A binder for this site has to reconcile different kinds of chemistry in a small space. Aromatic side chains, which favor a cover of hydrocarbon, sit among acidic and basic ones, which are costly to shield from water unless they gain a polar partner. Nearby loops and strands offer backbone groups with hydrogen-bonding needs of their own. The target is a bacterial DUF4440 domain-containing protein, and the binder is a 93-residue minibinder.

Target sequence: MNRFYLIPSLFLVIMACSNNRSSDISSNDNIVNIDIQKKEVKNTLSKMWEAIEKNDMELYASFIHPDFTQFGESDSILRIGKGVEVNGIKDWLENSSDIHTEMIDAKVTINGNVAWIVYYWSDTGLTNGIQFKSKGKSTRIFVKENNKWLCIHGHYTLLP

Starting binder: VDPESPEAKAVIEARMLDGAAEAMAALGLPPPSEHVELRTVVRYEGDEPTLVSTYRDHDTGFAKRAQVTLSPLETLDDLRDAVKAVLSRPGSR

Computed backbone of the complex, before any changes:
Amino acid sequence: MNRFYLIPSLFLVIMACSNNRSSDISSNDNIVNIDIQKKEVKNTLSKMWEAIEKNDMELYASFIHPDFTQFGESDSILRIGKGVEVNGIKDWLENSSDIHTEMIDAKVTINGNVAWIVYYWSDTGLTNGIQFKSKGKSTRIFVKENNKWLCIHGHYTLLP
Amino acid sequence: VDPESPEAKAVIEARMLDGAAEAMAALGLPPPSEHVELRTVVRYEGDEPTLVSTYRDHDTGFAKRAQVTLSPLETLDDLRDAVKAVLSRPGSR
Repeated sequence: MNRFYLIPSLFLVIMACSNNRSSDISSNDNIVNIDIQKKEVKNTLSKMWEAIEKNDMELYASFIHPDFTQFGESDSILRIGKGVEVNGIKDWLENSSDIHTEMIDAKVTINGNVAWIVYYWSDTGLTNGIQFKSKGKSTRIFVKENNKWLCIHGHYTLLP
Repeated sequence: VDPESPEAKAVIEARMLDGAAEAMAALGLPPPSEHVELRTVVRYEGDEPTLVSTYRDHDTGFAKRAQVTLSPLETLDDLRDAVKAVLSRPGSR
């Protein structure tokens, strides 16, 4: 009984989609899916900064890939490790307040389960009783694993 | 104290180096070696002072030049804290 009803109905949908409709539907879904994924990547980066601003380091760490690497602002060497990144932010936040970061003119490219985002940024805050403001430009690489975008690499450039 | 005296310069330099050591620890990097160069200056471009810190450790090969626009510095502890703040920025923006 179930075998017969599933086969005819599923077979008709497959046959209708496997010709021009399947190709057109798949093409439209791919375009819409890419736009959704671009928004997801932008939102992921915003949520990473919001986690820092709220001092929610468990949430921040949840966006960082285990194989994370980065070139820091004007640093001469590659920095390796999720733990190094998460602990570095923790230490910074112990003596910081009023942290705010803005994303400017972000552009996302999606290629399968990999995405990169290029953007400008500005940040402000108070560290060790000292007010600061900075601006820069960055590239980040995200990979989608278990339906979640994880930051696997960052390259940040401090601007004057 | 005369800020141009060798004694005052040594105290200032030691305090800046303390800030750099705290920054290296916060970044998970080795402490300053015997062959570290640290230069910190305040630049005035427009209305807002900018602290520029240049760190180079010839033994480890690590170098960093960082800058941040600051509130005024009044004490040696402020200077240490400013050097730490400038050099320890996680740089993950």

Nothing here is measured: the structures are computed, and every effect on binding is a judgment drawn from how a structure predictor rates the interface.

In the starting model, the binder's third strand runs past the target's E73–I77 loop and on to target I130–K133. The binder's second helix touches target T127 and N128, and its C-terminal tail, R89 to R93, lies among target W92, W121, D123 and R140. Each round makes one or more swaps in the reference, meaning the best design so far. Swaps always refer to binder residues.

Round 1 makes Y55F, which comes out ahead in the prediction. The swap removes a hydroxyl from the binder's second strand, where neither tyrosine nor phenylalanine has a lasting contact with the target. Hydrogen bonds rearrange elsewhere: binder K64 moves from the backbone of target E73 to S74, and binder R65 now pairs with S74 backbone to backbone. Any benefit is probably indirect. F55 enters the reference.

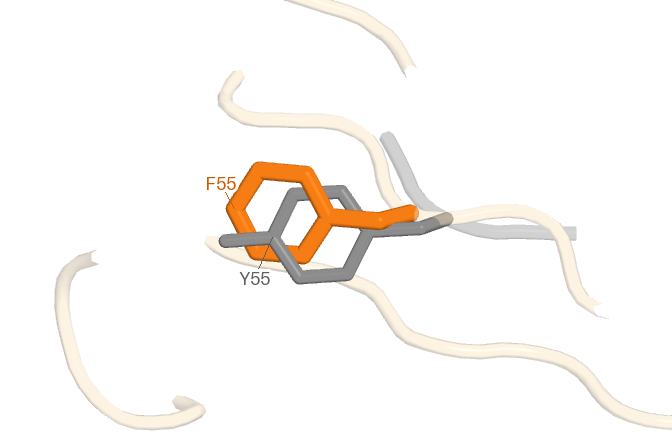
Y55F, with the old side chain gray and the new one orange; target residues, blue in these close-ups, are too distant to appear here. Here and below, any dashes link polar atoms that lie close in one sampled model; a bond that most other predictions lack is treated as absent in the text.

In round 2, R93P falls far behind in the prediction. The terminal arginine packs against target T101 and W121, hydrogen-bonds to T101, forms a salt bridge with D123 and uses its backbone to bond with Y119 and R140. With proline, the binder has no reliable placement. Proline lacks both the reach and the charge of arginine and also constrains the backbone, any of which could matter.

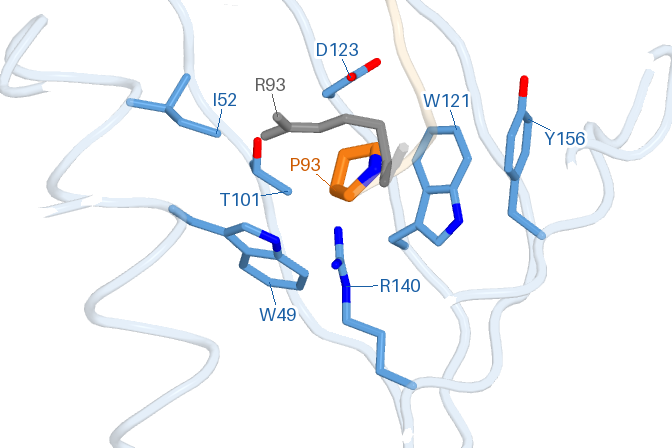
R93P among target W49, T101, W121, D123 and R140.

Round 3 pairs S71N with G91N, and the prediction puts the result far behind. Both original residues sit in loops and make backbone-to-backbone hydrogen bonds, S71 with target Q131 and G91 with target E73. The new complex is too uncertain to read contacts from. Asparagine may crowd these close approaches, but the loss cannot be assigned to either swap.

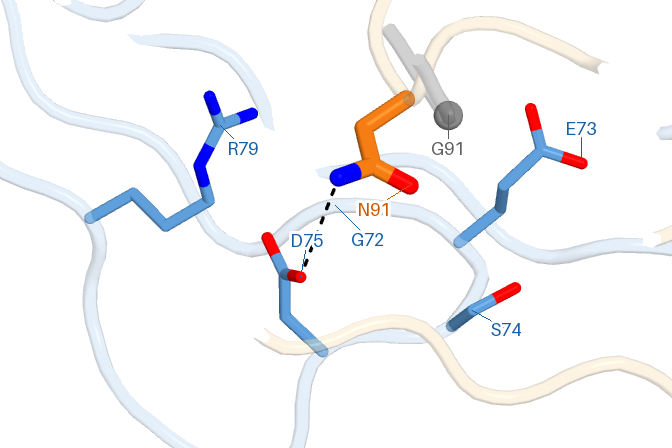
G91N beside target G72, E73, S74, D75 and R79.

Q67I, in round 4, comes out ahead. Glutamine on the third strand only grazes target S134 and the C-terminal L158, L159 and P160. Isoleucine packs against that C-terminal stretch, and binder T50 also gains contact with P160. A branched hydrocarbon that favors strands plausibly suits this nonpolar patch better than an amide does. I67 is carried forward.

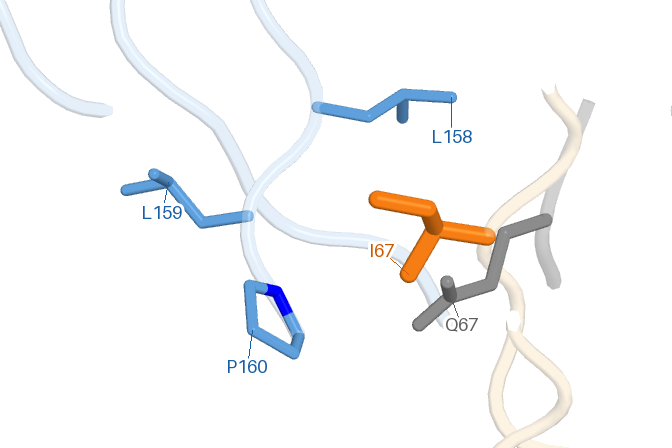
Q67I next to target L158, L159 and P160.

Round 5 tries S92A and lands behind the reference. This tail serine hydrogen-bonds to target Q70 and E85 and packs on Y156. Alanine keeps the backbone bond to target R140, adds one to W49 and touches I89, but it has no hydroxyl to offer Q70 or E85. Those polar partners seem to matter more than the replacement contacts.

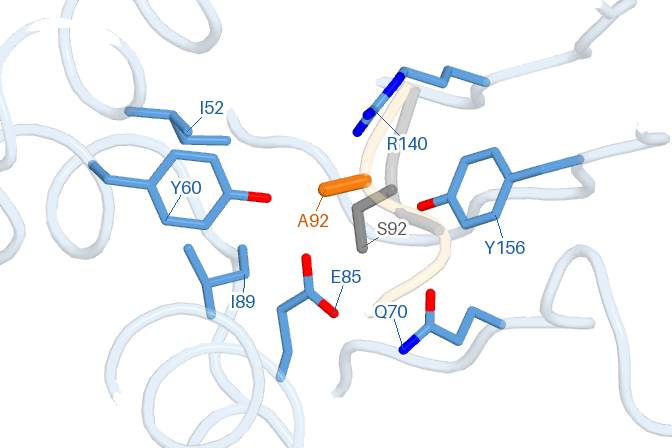
S92A with target Q70, E85, I89, R140 and Y156.

Round 6 combines L73P and R89K, which together come out far behind, with no dependable predicted arrangement. In the reference, binder L73 packs on target I130 from a loop. Binder R89 forms salt bridges with target E73 and D123, lies against W92 and hydrogen-bonds to S134. Proline could distort the loop, or lysine could fit the acids poorly; this round alone cannot say.

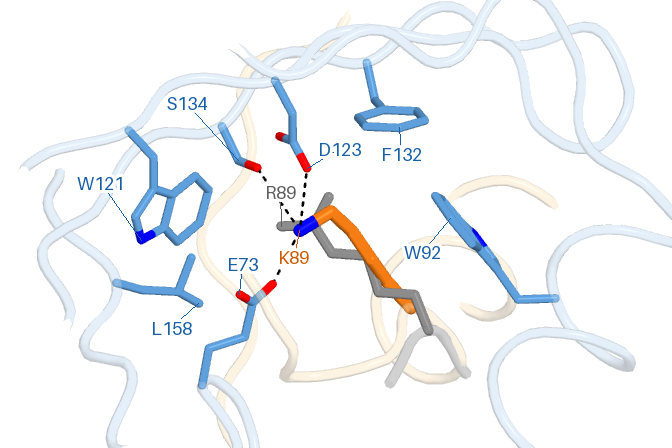
R89K, one of the paired swaps, near target E73, W92, D123 and S134.

Round 7 takes R89K alone, and it comes out level with the reference. Lysine preserves the salt bridges to target E73 and D123 and the packing on W92, losing the bond to S134 while picking up F132. A long, positive side chain of either kind appears to serve. That points to L73P, alone or in combination, as the trouble in round 6. The reference keeps R89.

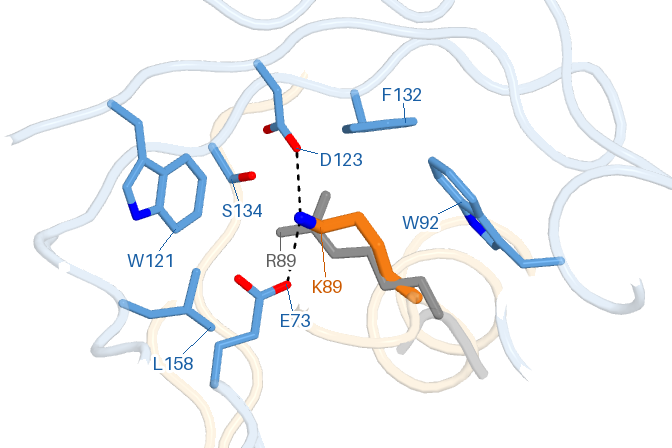
R89K on its own, with target E73, W92, D123, F132 and S134.

With K64G in round 8, the design drops far behind in the prediction. This third-strand lysine packs on target S74 and forms a salt bridge with D75, though it also lies near the like charge of R79. Glycine hardly reaches S74 or D75, and a new salt bridge from binder E45 to target K135 does not compensate. Both the lost charge pair and a more flexible strand are plausible costs.

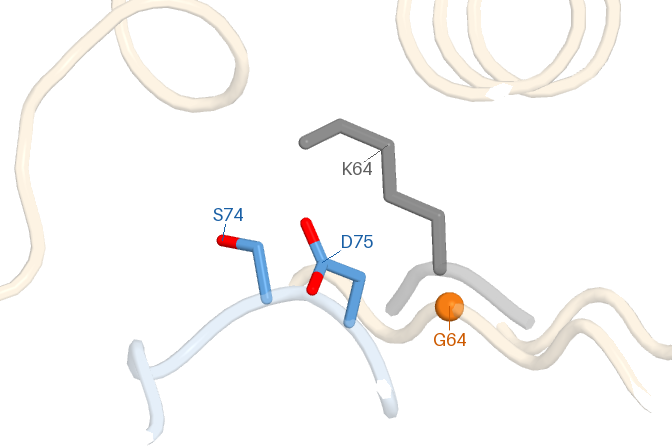
K64G beside target S74 and D75.

Round 9 makes R93L, and this too finishes far behind. Leucine packs on target W49, W121 and D123, and its backbone bonds to Y119 and S138. Gone are the hydrogen bond to T101 and the salt bridge with D123, whose carboxylate now faces hydrocarbon. Taken with R93P, this suggests that the pocket needs arginine's charged, hydrogen-bonding tip as well as nonpolar bulk.

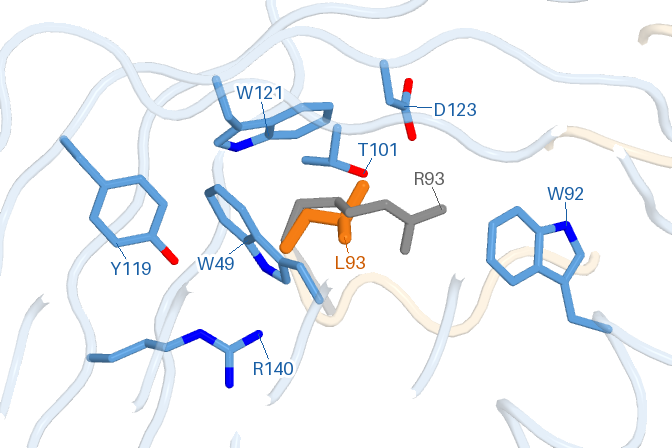
R93L among target W49, W92, T101, Y119, W121 and D123.

In round 10, L27E and R65K together move ahead in the prediction. On the first helix, glutamate packs against target I77 as leucine did. On the third strand, lysine retains the backbone bonds to target S74 and adds packing there. Binder K64 also settles against target D75, and binder T69 against K133. The strand may be seated more snugly, though neither swap can be credited separately. Both join the reference.

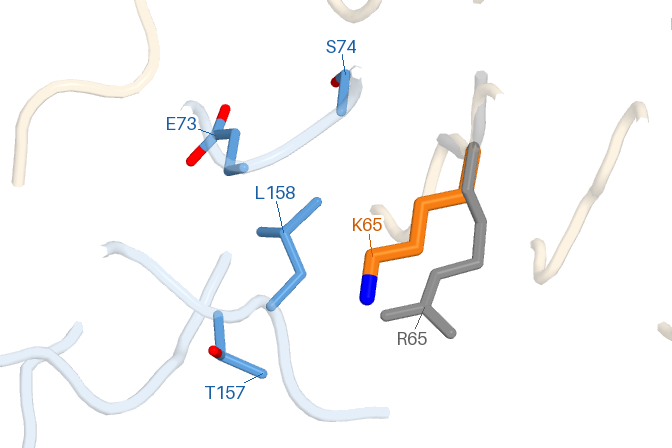
R65K with target E73, S74, T157 and L158.

S88V comes out behind in round 11. Neither residue, on the binder's second helix just before the tail, keeps a steady hold on the target, so the contacts do not explain the result. Valine is generally a poor helix former, and an effect on how the tail is presented is one untested possibility.

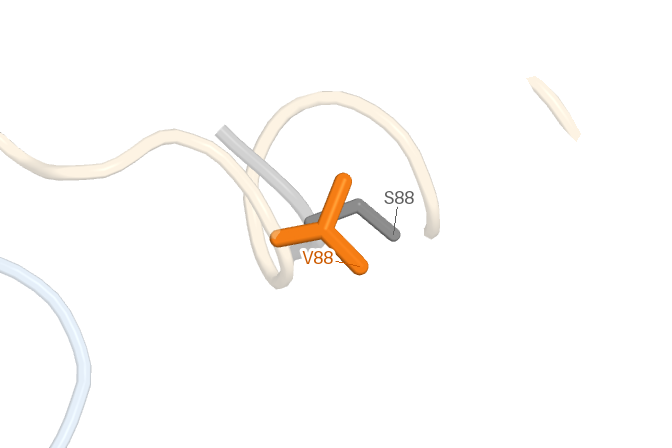
S88V, with no target residue near enough to be drawn.

Round 12 brings A23M and L73I, and the prediction is essentially unchanged. Methionine on the first helix packs on target D75, and isoleucine on target I130, where the old residues made only glancing contact. Meanwhile, binder K64 loses its packing on target S74, and binder K65 loses a backbone bond there. Gains and losses may cancel, and neither swap is kept.

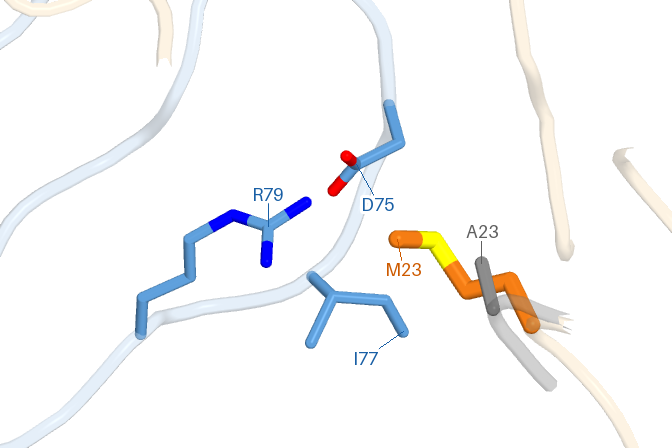
A23M near target D75, I77 and R79.

Round 13 repeats K64G on the updated reference, and it comes out behind. The salt bridge to target D75 and the packing on S74 and D75 give way to marginal contact, and neighboring K65 loses a backbone bond to S74. Binder F62 moves onto D75 without making up the difference. The setback is smaller than in round 8, but both backgrounds favor lysine over glycine.

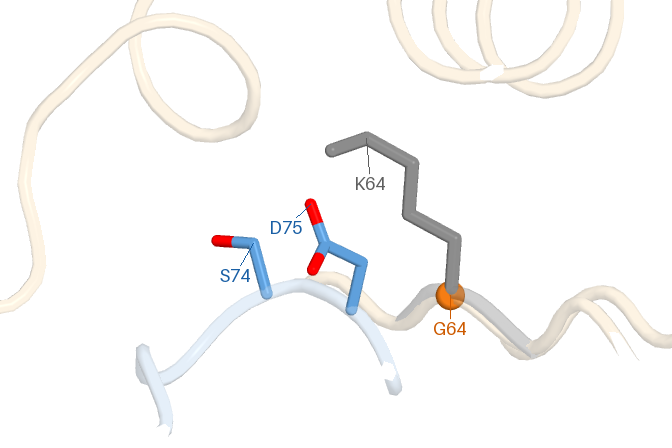
K64G in the updated binder, beside target S74 and D75.

A63G, in round 14, ends about even with the reference. This third-strand position hydrogen-bonds to target S76 through its backbone, and glycine makes the same bonds. The methyl group apparently contributes little, in contrast to the side chain next door at 64. Alanine stays.

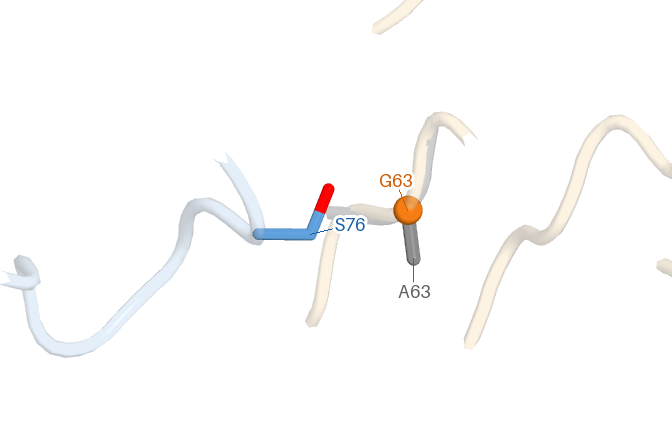
A63G opposite target S76.

In round 15, the prediction places I67S far behind. Isoleucine packs on target L158 and P160, while serine reaches only L158. Binder K64 and K65 also lose contacts with target D75 and S74, so the disturbance seems to spread along the strand. As with the original glutamine, a polar side chain looks poorly matched to this patch.

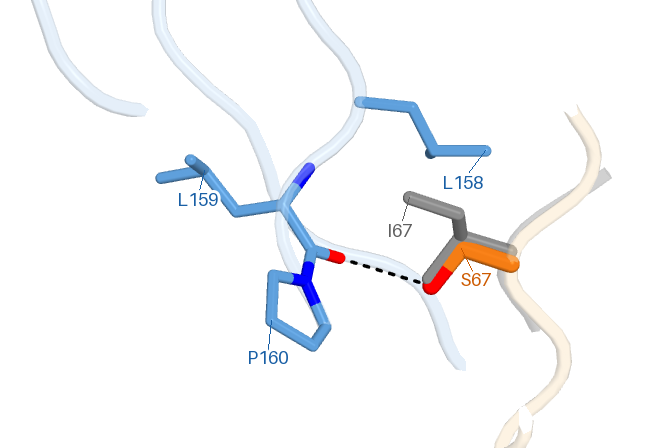
I67S next to target L158, L159 and P160.

Round 16 tests F62W, which comes out far behind. Phenylalanine on the third strand packs on target I77, but tryptophan finds no stable contact. Binder E27 also leaves I77, A63 loses its backbone pairing with target S76, and K64 stops packing on D75. New contacts form elsewhere, with target I130, Q131 and K135. The larger ring may not fit, shifting the binder away from the loop.

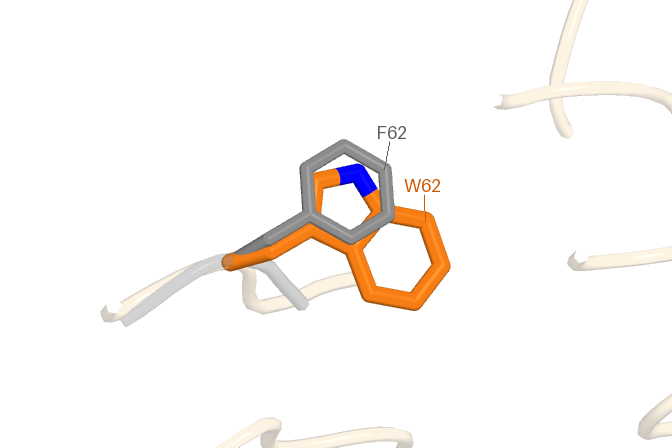
F62W, with the old binder overlaid on the new pose and no target residue close enough to show.

Round 17 makes A23K and comes out ahead in the prediction. Alanine scarcely touches target D75, whereas lysine extends from the first helix to pack on D75 and I77. Binder F62 gains contact with D75 too, although some contacts with target S74 lapse. Methionine also reached D75 in round 12, alongside L73I, without a net gain. Lysine's contact with I77 or its positive charge near the acid may make the difference, though no salt bridge appears. K23 becomes part of the reference.

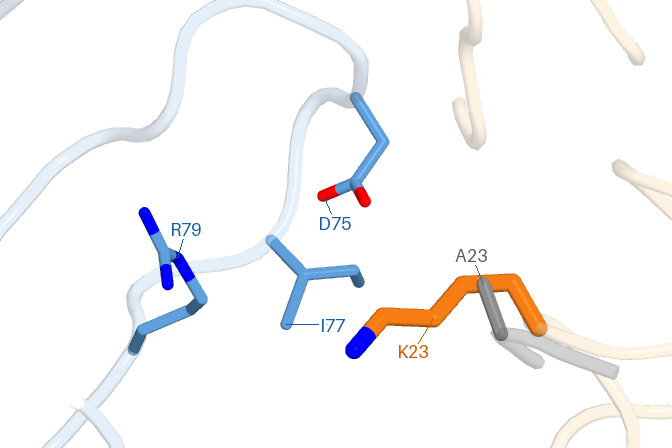
A23K near target D75, I77 and R79.

Round 18 couples K23A with I67M, and the pair falls far behind. The return to alanine gives up the packing on target D75 and I77. Methionine still covers target L158, L159 and P160, but binder T50 loses P160. Undoing round 17 presumably explains part of the drop. Flexible methionine may also fit less well than isoleucine, but it is not tested alone.

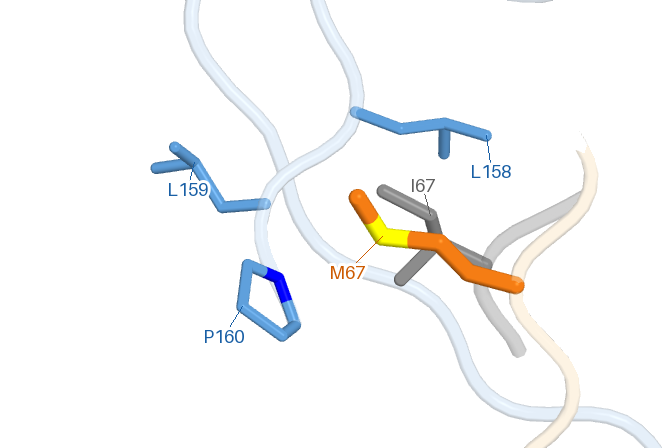
I67M next to target L158, L159 and P160.

The best design overall is the reference from round 17, carrying A23K, L27E, Y55F, R65K and Q67I. It comes out far ahead of the start in the prediction, and its interface is modelled with confidence.

Final binder: VDPESPEAKAVIEARMLDGAAEKMAAEGLPPPSEHVELRTVVRYEGDEPTLVSTFRDHDTGFAKKAIVTLSPLETLDDLRDAVKAVLSRPGSR

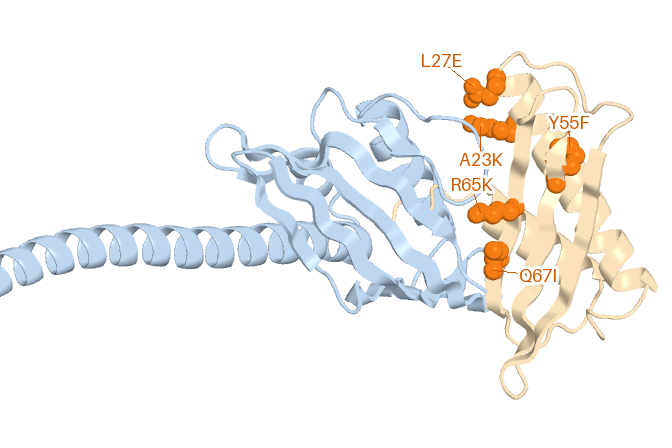
The final complex, with the target pale blue, the binder pale orange and the side chains that differ from the start as orange spheres.

The predictions favor a binder whose tail meets this target's mixed chemistry in kind. Arginine at binder position 93 packs among the target's tryptophans while satisfying T101 and D123. Position 92 favors a small side chain with a hydroxyl for target E85, and position 89 accepts arginine or lysine between target E73 and D123.

Along the target's S74–I77 stretch, the predictions favor backbone pairing from binder positions 63 and 65, phenylalanine at 62 against I77, and lysine at 64 for D75, with K23 adding cover from the first helix. At the target's C-terminal L158–P160 patch, they favor a nonpolar side chain at binder position 67, with isoleucine the best supported. F55 is favored without a direct contact, and E27 and K65 only as a pair.

The swaps to avoid, on these predictions, are those that strip the charge from binder position 93 or 64, remove the hydroxyl at 92, enlarge the ring at 62, put a polar residue at 67 or place valine at 88. Proline at 73 and the paired asparagines at 71 and 91 are also suspect, though the evidence against them comes only from combined swaps.